# An antibody Fv against a Bacteroidota restriction endonuclease

The starting design was an antibody Fv set against a largely helical surface of a Bacteroidota restriction endonuclease, possibly a single domain of the enzyme.

Target: MKNPKWHRTEIILALELYFDSNRGSIDAKNPKIIELSEVLNALPLFMDRPDTEKFRNPNGVSLKLSNFLAIDPTHNGRGMSSYSKLDKEIFEEFVDDKRRLKEMANHIKQSIKTL

Starting design: VH: EVQLQESGPSLVKPSQTLSLTCSVTGDSVTNRGWSWIRKFPGNKLEYMGYIAKSGTASYHPSLKSRISITRDTSKNQYYLQLNSVTTEDTATYYCASLTLDVWGAGTTVTVSS VL: DIVLTQSPATLSVTPGDSVSLSCRASQSVLNFLHWYQQKSHESPRLLIKYASESVSGIPSRFSGSGSGTDFTLSINSVETEDFGMYFCQQDVSYPDTFGGGTKLEIK

Computed backbone of the complex, before any changes:
Amino acid sequence: MKNPKWHRTEIILALELYFDSNRGSIDAKNPKIIELSEVLNALPLFMDRPDTEKFRNPNGVSLKLSNFLAIDPTHNGRGMSSYSKLDKEIFEEFVDDKRRLKEMANHIKQSIKTL
Amino acid sequence: EVQLQESGPSLVKPSQTLSLTCSVTGDSVTNRGWSWIRKFPGNKLEYMGYIAKSGTASYHPSLKSRISITRDTSKNQYYLQLNSVTTEDTATYYCASLTLDVWGAGTTVTVSS
Amino acid sequence: DIVLTQSPATLSVTPGDSVSLSCRASQSVLNFLHWYQQKSHESPRLLIKYASESVSGIPSRFSGSGSGTDFTLSINSVETEDFGMYFCQQDVSYPDTFGGGTKLEIK
Repeated sequence: MKNPKWHRTEIILALELYFDSNRGSIDAKNPKIIELSEVLNALPLFMDRPDTEKFRNPNGVSLKLSNFLAIDPTHNGRGMSSYSKLDKEIFEEFVDDKRRLKEMANHIKQSIKTL
Repeated sequence: EVQLQESGPSLVKPSQTLSLTCSVTGDSVTNRGWSWIRKFPGNKLEYMGYIAKSGTASYHPSLKSRISITRDTSKNQYYLQLNSVTTEDTATYYCASLTLDVWGAGTTVTVSS
Repeated sequence: DIVLTQSPATLSVTPGDSVSLSCRASQSVLNFLHWYQQKSHESPRLLIKYASESVSGIPSRFSGSGSGTDFTLSINSVETEDFGMYFCQQDVSYPDTFGGGTKLEIK
């Protein structure tokens, strides 16, 4: 059984990192990608995780950021060829609204830290 | 100060197309996303759709086959088009920016033969 | 779609009473739950954002609590201008959805 598809809030967090000027390279050893993997695993969205080892691990986060490369017209479409409609919709929602993207990402992260 | 004003017909016949305009003042229509929301008799609110800052629209799934939201930068307006209306589409229609919490006054549209 | 269920449908109170309005989500909305007030012949107005954050210009007698699926709007010492409709709204998942509303009315 496959792990669940990415939720809108998870895609928002990944997109915020994708546009971060200090993001660095898109690879599984990048500390910001590792940190995002930990944040995604802490979200209370999916109680059933059929493959916990691969659920939003750093490789999975790296692949999601590569999907944004394929969508992003400023990068010649060099990312992964397989991306979802939701990935593209969220990209287009925020590509010209990065201040709102950052605000929403911060609120998602706050939901983890609130007791 | 951002202000929104709806305009359009108050009466539309069944099977016709409902067309509404939202005029935006105090901000450019390209500076943020904008929504259409309607309130049915009985006080039920429905989020109809959204046009993003990029110009891409997203629609409520139940309306997807007959709704269109567009904008005109030169007129500083955005639009709702709802095709094939029925009496179930009788409602007060609001244009809004939910992020700013700015709403138009609403325009009541009755669908009746 | 995420369904938001508000209860009670109607609350009849005397000015000065303190009340709580409930909103329950069909699945987690995290803290992406917002509260609106709509008085007769007016457009909706945001009261509380992100479950519990205050909104500039809103009286402090309004407060929100909850997370995930269960949320509460509290009004301490209801005033006569508070009567009207109250809606919860989520924007965690598209499409945005509203609750069915709670009517706050004078007893």

Residues are numbered sequentially along each chain, not by an antibody scheme. The heavy-chain CDR-H2 lay along an acidic stretch of the target, from Glu92 to Asp97, and CDR-H3 met target Arg100. The light-chain CDR-L1 spanned target Thr9, the loop holding Pro44 and Leu45, and the helix holding Met104, His107 and Ile108. CDR-L2 also contacted target His107.

Nothing was measured in a lab: every structure was predicted, and every effect was judged by computation. Each design was compared with its parent, the best design up to that point.

## CDR-L1 and CDR-L2

With light-chain L30F, computed binding went down sharply. Leu30 in CDR-L1 had nestled against target Thr9, Pro44 and Leu45, and the variant could not be placed reliably. Phenylalanine is also hydrophobic, but its rigid ring may not fit this space.

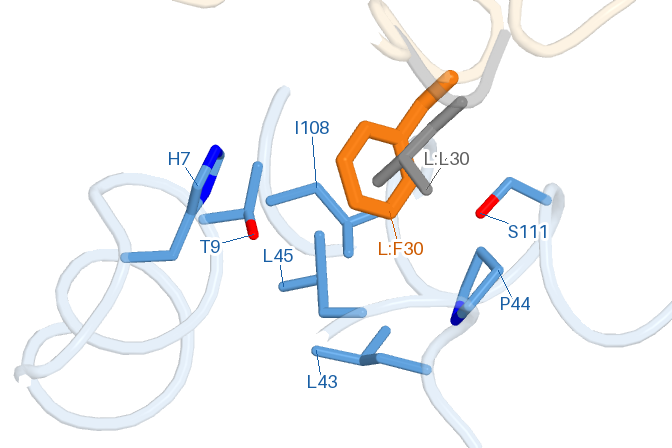
Light-chain L30F near target Thr9, Pro44 and Leu45, with the old side chain gray, the new one orange and the target's residues blue. Each close-up shows one of several predicted models, with close polar atoms joined by dashes; only those that persist from model to model count as bonds in the text.

Light-chain Y50T was predicted to be very damaging. The tyrosine, in CDR-L2, had rested against target His107, and the variant's position was uncertain. Threonine is probably too short to replace a ring lying against a histidine.

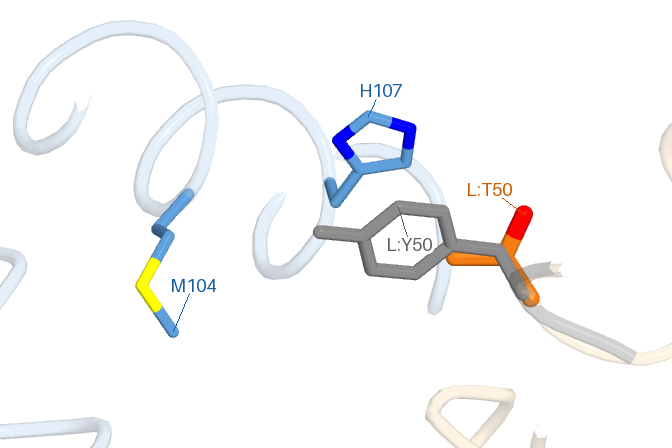
Light-chain Y50T, laid onto the parent's pose, with target Met104 and His107.

Light-chain L30I ranked far lower, with no dependable binding mode. Isoleucine matches leucine in size but branches closer to the backbone, so the fit against target Thr9, Pro44 and Leu45 seems to depend on shape.

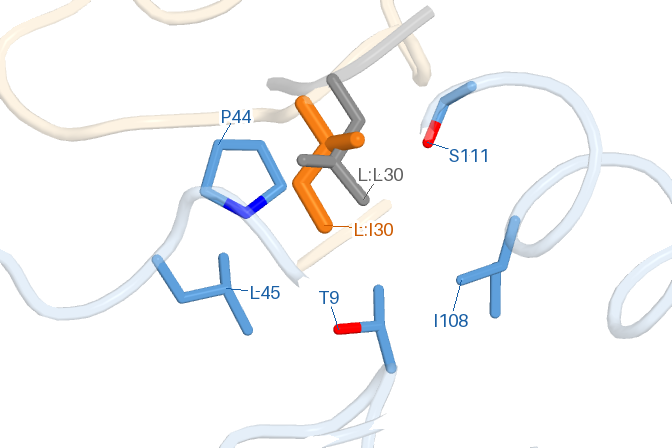
Light-chain L30I beside target Thr9, Pro44 and Leu45.

## CDR-L3 and the heavy-chain loops

Heavy-chain N31D together with light-chain V92I was predicted to bind worse. The asparagine, in CDR-H1, had made no consistent contact, and the valine, in CDR-L3, had only grazed target His7, Arg8 and Thr9. The variant had no reliable placement, and such sparse contacts do not explain the loss.

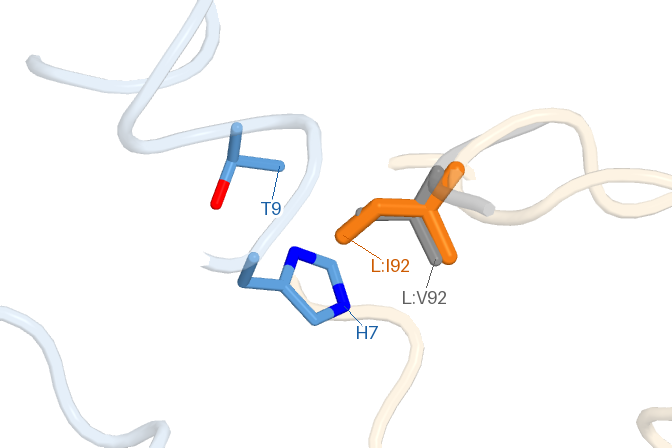
Light-chain V92I with target His7 and Thr9.

For heavy-chain K53R plus S54N, predicted binding was much weaker. In CDR-H2, Lys53 had hydrogen-bonded to the backbone of target Asp96 and lain against Asp96 and Asp97, while Ser54 had bonded to the backbone of target Glu92. Larger side chains may crowd this close approach, but the complex was too uncertain to show that, and neither substitution could be singled out.

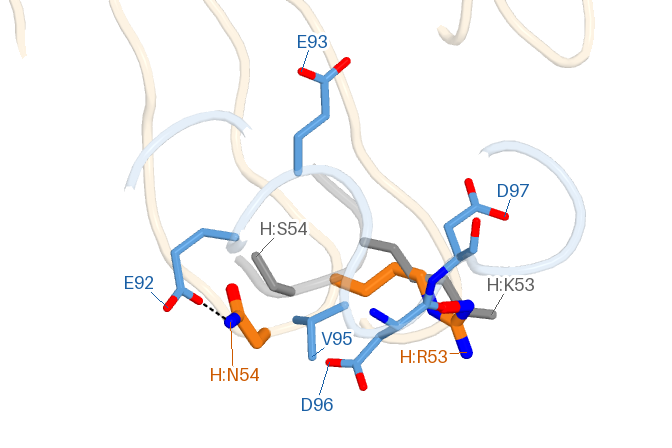
Heavy-chain K53R and S54N near target Glu92, Asp96 and Asp97.

Light-chain V92A was predicted to be advantageous. Like valine, alanine only brushed target His7, Arg8 and Thr9. The gains appeared nearby, where light-chain Tyr94 now hydrogen-bonded to target Arg8 and pressed against Arg8 and Leu86. A smaller side chain may have let CDR-L3 settle closer. This design became the parent.

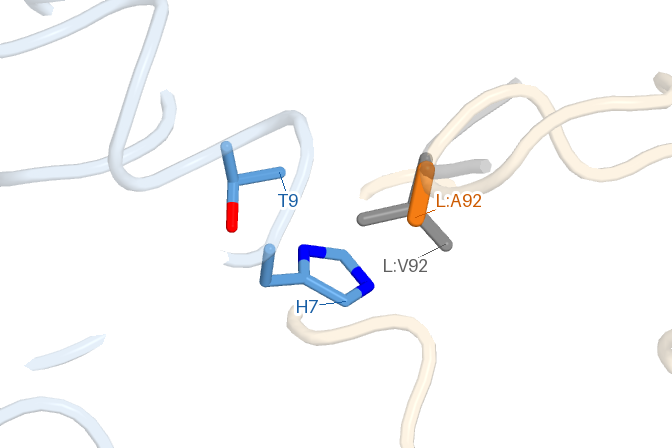
Light-chain V92A with target His7 and Thr9.

Combining heavy-chain Y50P with light-chain Y50G drove computed binding far down. The heavy-chain tyrosine had only skimmed target Glu93 and Arg100 in this parent, while the light-chain one leaned on His107. No trustworthy complex emerged. Losing both rings could be responsible, as could backbone changes from proline and glycine.

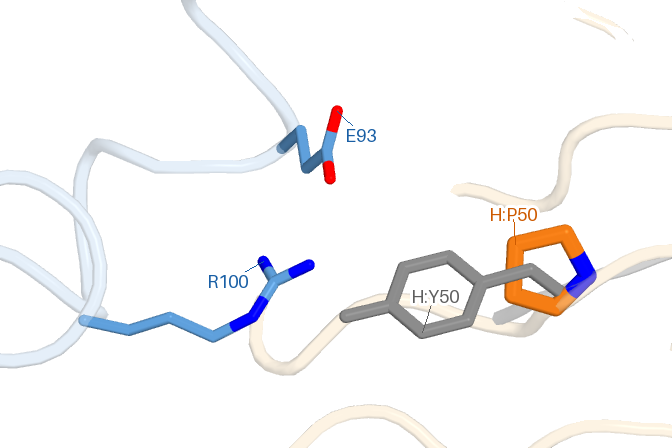
Heavy-chain Y50P, laid onto the parent's pose, with target Glu93 and Arg100.

On its own, heavy-chain S54N ranked far lower. Asparagine kept the bond to the backbone of target Glu92, added one to its side chain and touched Val95. Across the interface, light-chain Ser93 lost its hydrogen bond to target His7. The larger residue may have shifted the Fv, although these contacts hardly account for so large a drop.

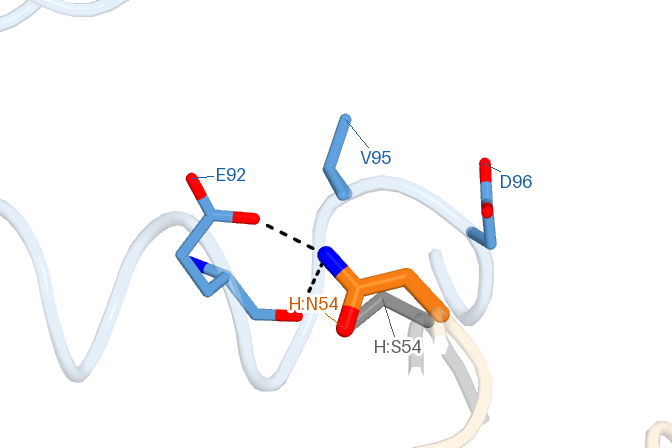
Heavy-chain S54N among target Glu92, Val95 and Asp96.

## The light chain around target Arg8 and Thr9

Light-chain L30Y was predicted to bind much worse. Leucine's contacts with target Thr9, Pro44 and Leu45 gave way to an unresolved placement. As with phenylalanine, an aromatic ring was probably too bulky.

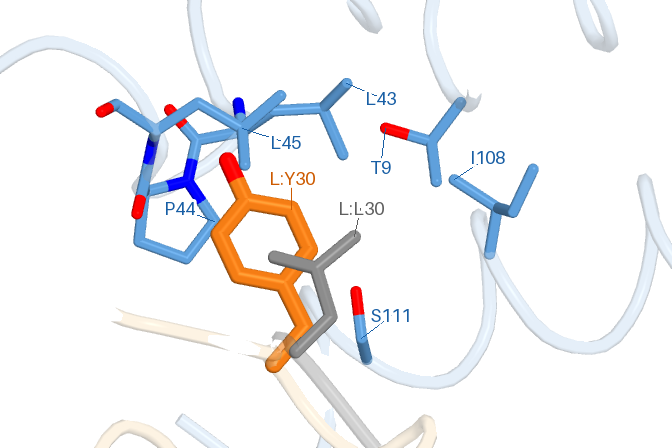
Light-chain L30Y, laid onto the parent's pose, near target Thr9, Pro44 and Leu45.

With light-chain Y94R, predicted binding was stronger. The tyrosine had hydrogen-bonded to target Arg8 and Glu93 and touched Leu86. Arginine stayed against target Arg8 and formed a salt bridge with Glu93. That pairing apparently outweighed the nearby positive charges of target Arg8 and Arg100. The new parent carried light-chain V92A and Y94R.

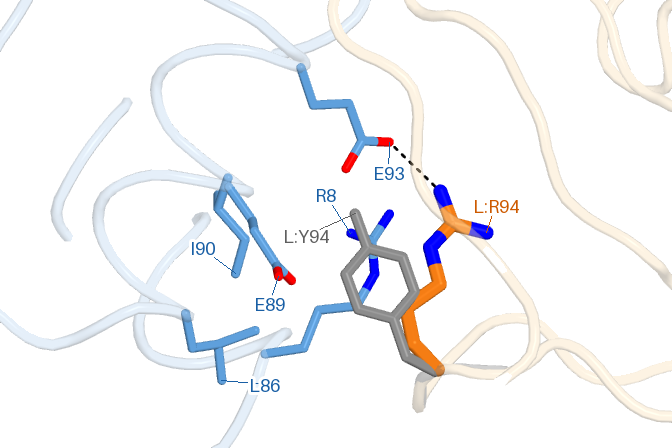
Light-chain Y94R with target Arg8, Leu86, Glu89 and Glu93.

## The acidic helix and its neighbours

Computed binding went down with heavy-chain T56D. This CDR-H2 threonine had hydrogen-bonded to target Glu92. Aspartate lost that bond but stayed against Glu92 and formed a salt bridge with target Lys88. Elsewhere, the backbone of light-chain Asp91 gained a bond to target Arg8, and heavy-chain Ala52 lost contact with target Glu93. Placing one carboxylate beside another probably cost more than the new bonds returned.

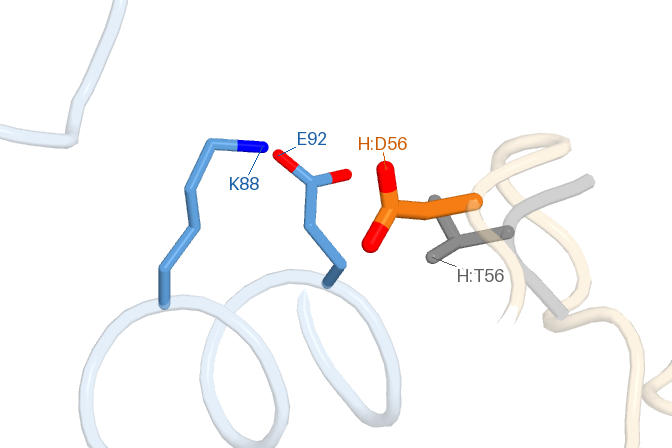
Heavy-chain T56D with target Lys88 and Glu92.

Light-chain S93R was predicted to be damaging. The CDR-L3 serine had hydrogen-bonded to target His7, whereas arginine made only glancing contact with His7 and Arg8. Heavy-chain Thr56 also lost its bond to target Glu92, though heavy-chain Ser54 gained contact with target Asp96. A short hydroxyl seems to suit this spot better than a long, positive side chain.

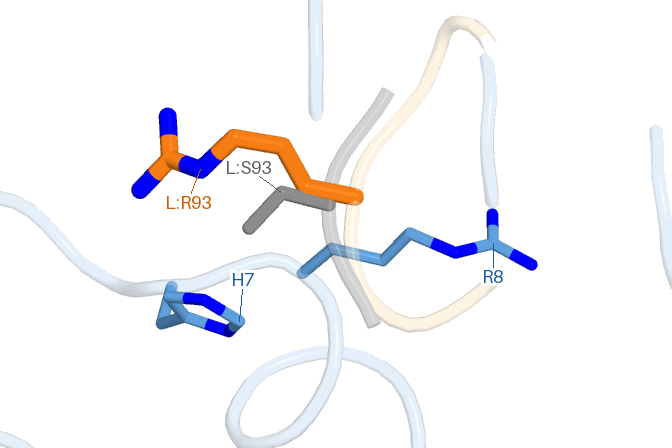
Light-chain S93R with target His7 and Arg8.

Heavy-chain T99Y paired with light-chain S28E ranked higher. In CDR-H3, threonine had scarcely reached target Arg100 in this parent, but tyrosine hydrogen-bonded to target Glu93 and lay against Glu93, Arg100 and Met104. In CDR-L1, glutamate traded serine's bond to the backbone of target Pro44 for contact with Pro44 and Leu45. The ring plausibly filled vacant space, but neither substitution was tried alone, so the credit cannot be divided. Both were carried forward.

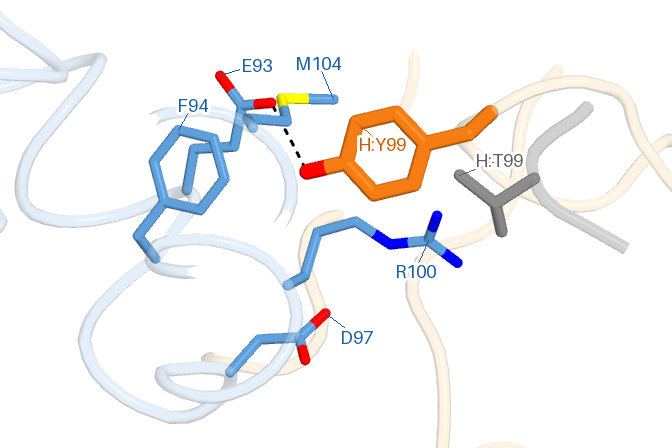
Heavy-chain T99Y with target Glu93, Arg100 and Met104.

Predicted binding was weaker with heavy-chain Y50K. The tyrosine had lightly touched target Glu89 and Glu93. Lysine formed no salt bridge with either and instead sat near target Arg100, which suggests charge repulsion.

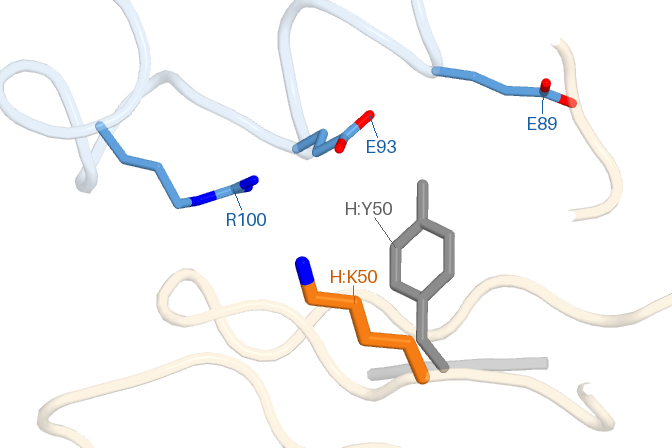
Heavy-chain Y50K with target Glu89, Glu93 and Arg100.

## CDR-L1 at the target's Pro44 loop

Light-chain L30Q was predicted to be tolerated, with no clear change. Glutamine kept leucine's contacts with target Thr9, Pro44 and Leu45 and added a hydrogen bond to Thr9. Light-chain Phe32 gained contact with target Thr9 but lost Met104 and His107, perhaps offsetting that bond. Like leucine, glutamine has neither a ring nor a branch next to the backbone, which may be why it fitted. The parent was retained.

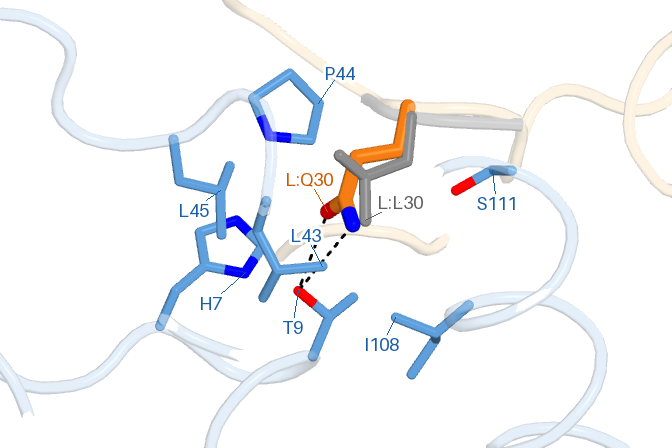
Light-chain L30Q beside target Thr9, Pro44 and Leu45.

Light-chain E28F left computed binding about level. Glutamate had touched target Pro44 and Leu45, while phenylalanine met Met47 instead. One peripheral contact seemingly replaced another, so the negative charge did not appear essential. The parent again stayed.

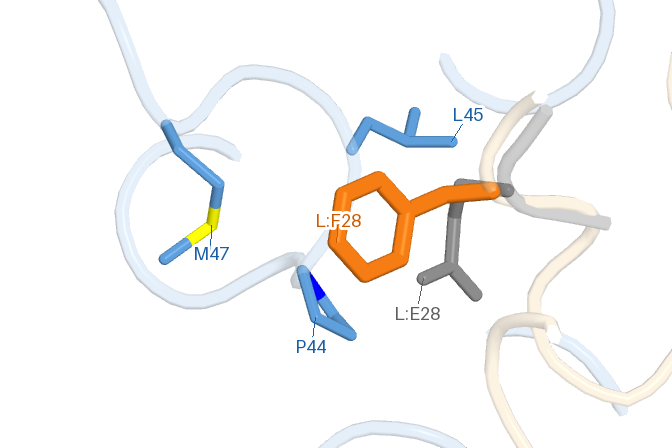
Light-chain E28F with target Pro44, Leu45 and Met47.

## What the target wants from a binder

The best design carried heavy-chain T99Y and light-chain S28E, V92A and Y94R. It ranked far higher than the start, and its interface was predicted with confidence.

Final design: VH: EVQLQESGPSLVKPSQTLSLTCSVTGDSVTNRGWSWIRKFPGNKLEYMGYIAKSGTASYHPSLKSRISITRDTSKNQYYLQLNSVTTEDTATYYCASLYLDVWGAGTTVTVSS VL: DIVLTQSPATLSVTPGDSVSLSCRASQEVLNFLHWYQQKSHESPRLLIKYASESVSGIPSRFSGSGSGTDFTLSINSVETEDFGMYFCQQDASRPDTFGGGTKLEIK

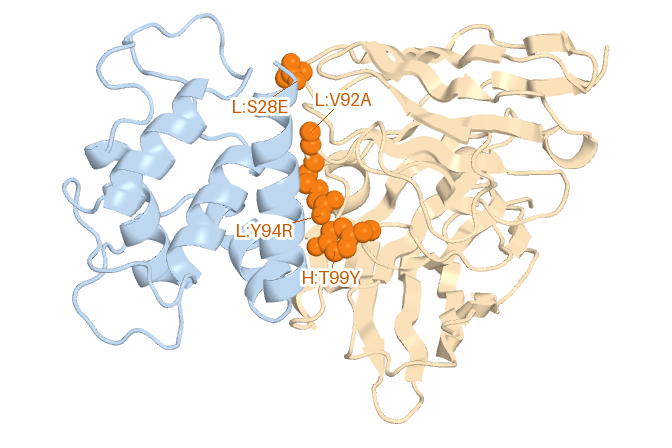
The whole final complex, with the target pale blue, the binder pale orange and the side chains that differ from the start as orange spheres.

The predictions favored engaging target Glu93 from both chains, with a salt bridge from light-chain Arg94 and a hydrogen bond from heavy-chain Tyr99, whose ring also covered target Arg100 and Met104. That tyrosine's benefit was seen only alongside light-chain S28E. Near target His7 and Arg8, they favored small residues, namely light-chain Ala92 and Ser93.

Around target His107, they favored keeping the ring of light-chain Tyr50, supported by Phe32 and by hydrogen bonds from Asn31 and Glu53, although those light-chain neighbours were never varied. Against target Thr9, Pro44 and Leu45, light-chain position 30 accepted leucine or glutamine, while position 28 took glutamate or phenylalanine equally well. At target Glu92, the compact hydroxyl side chains of heavy-chain Ser54 and Thr56 were preferred.

The predictions argued against rings or isoleucine at light-chain 30, arginine at light-chain 93 and asparagine at heavy-chain 54. They also disfavored aspartate at heavy-chain 56 and lysine at heavy-chain 50, each of which sat beside a like charge on the target.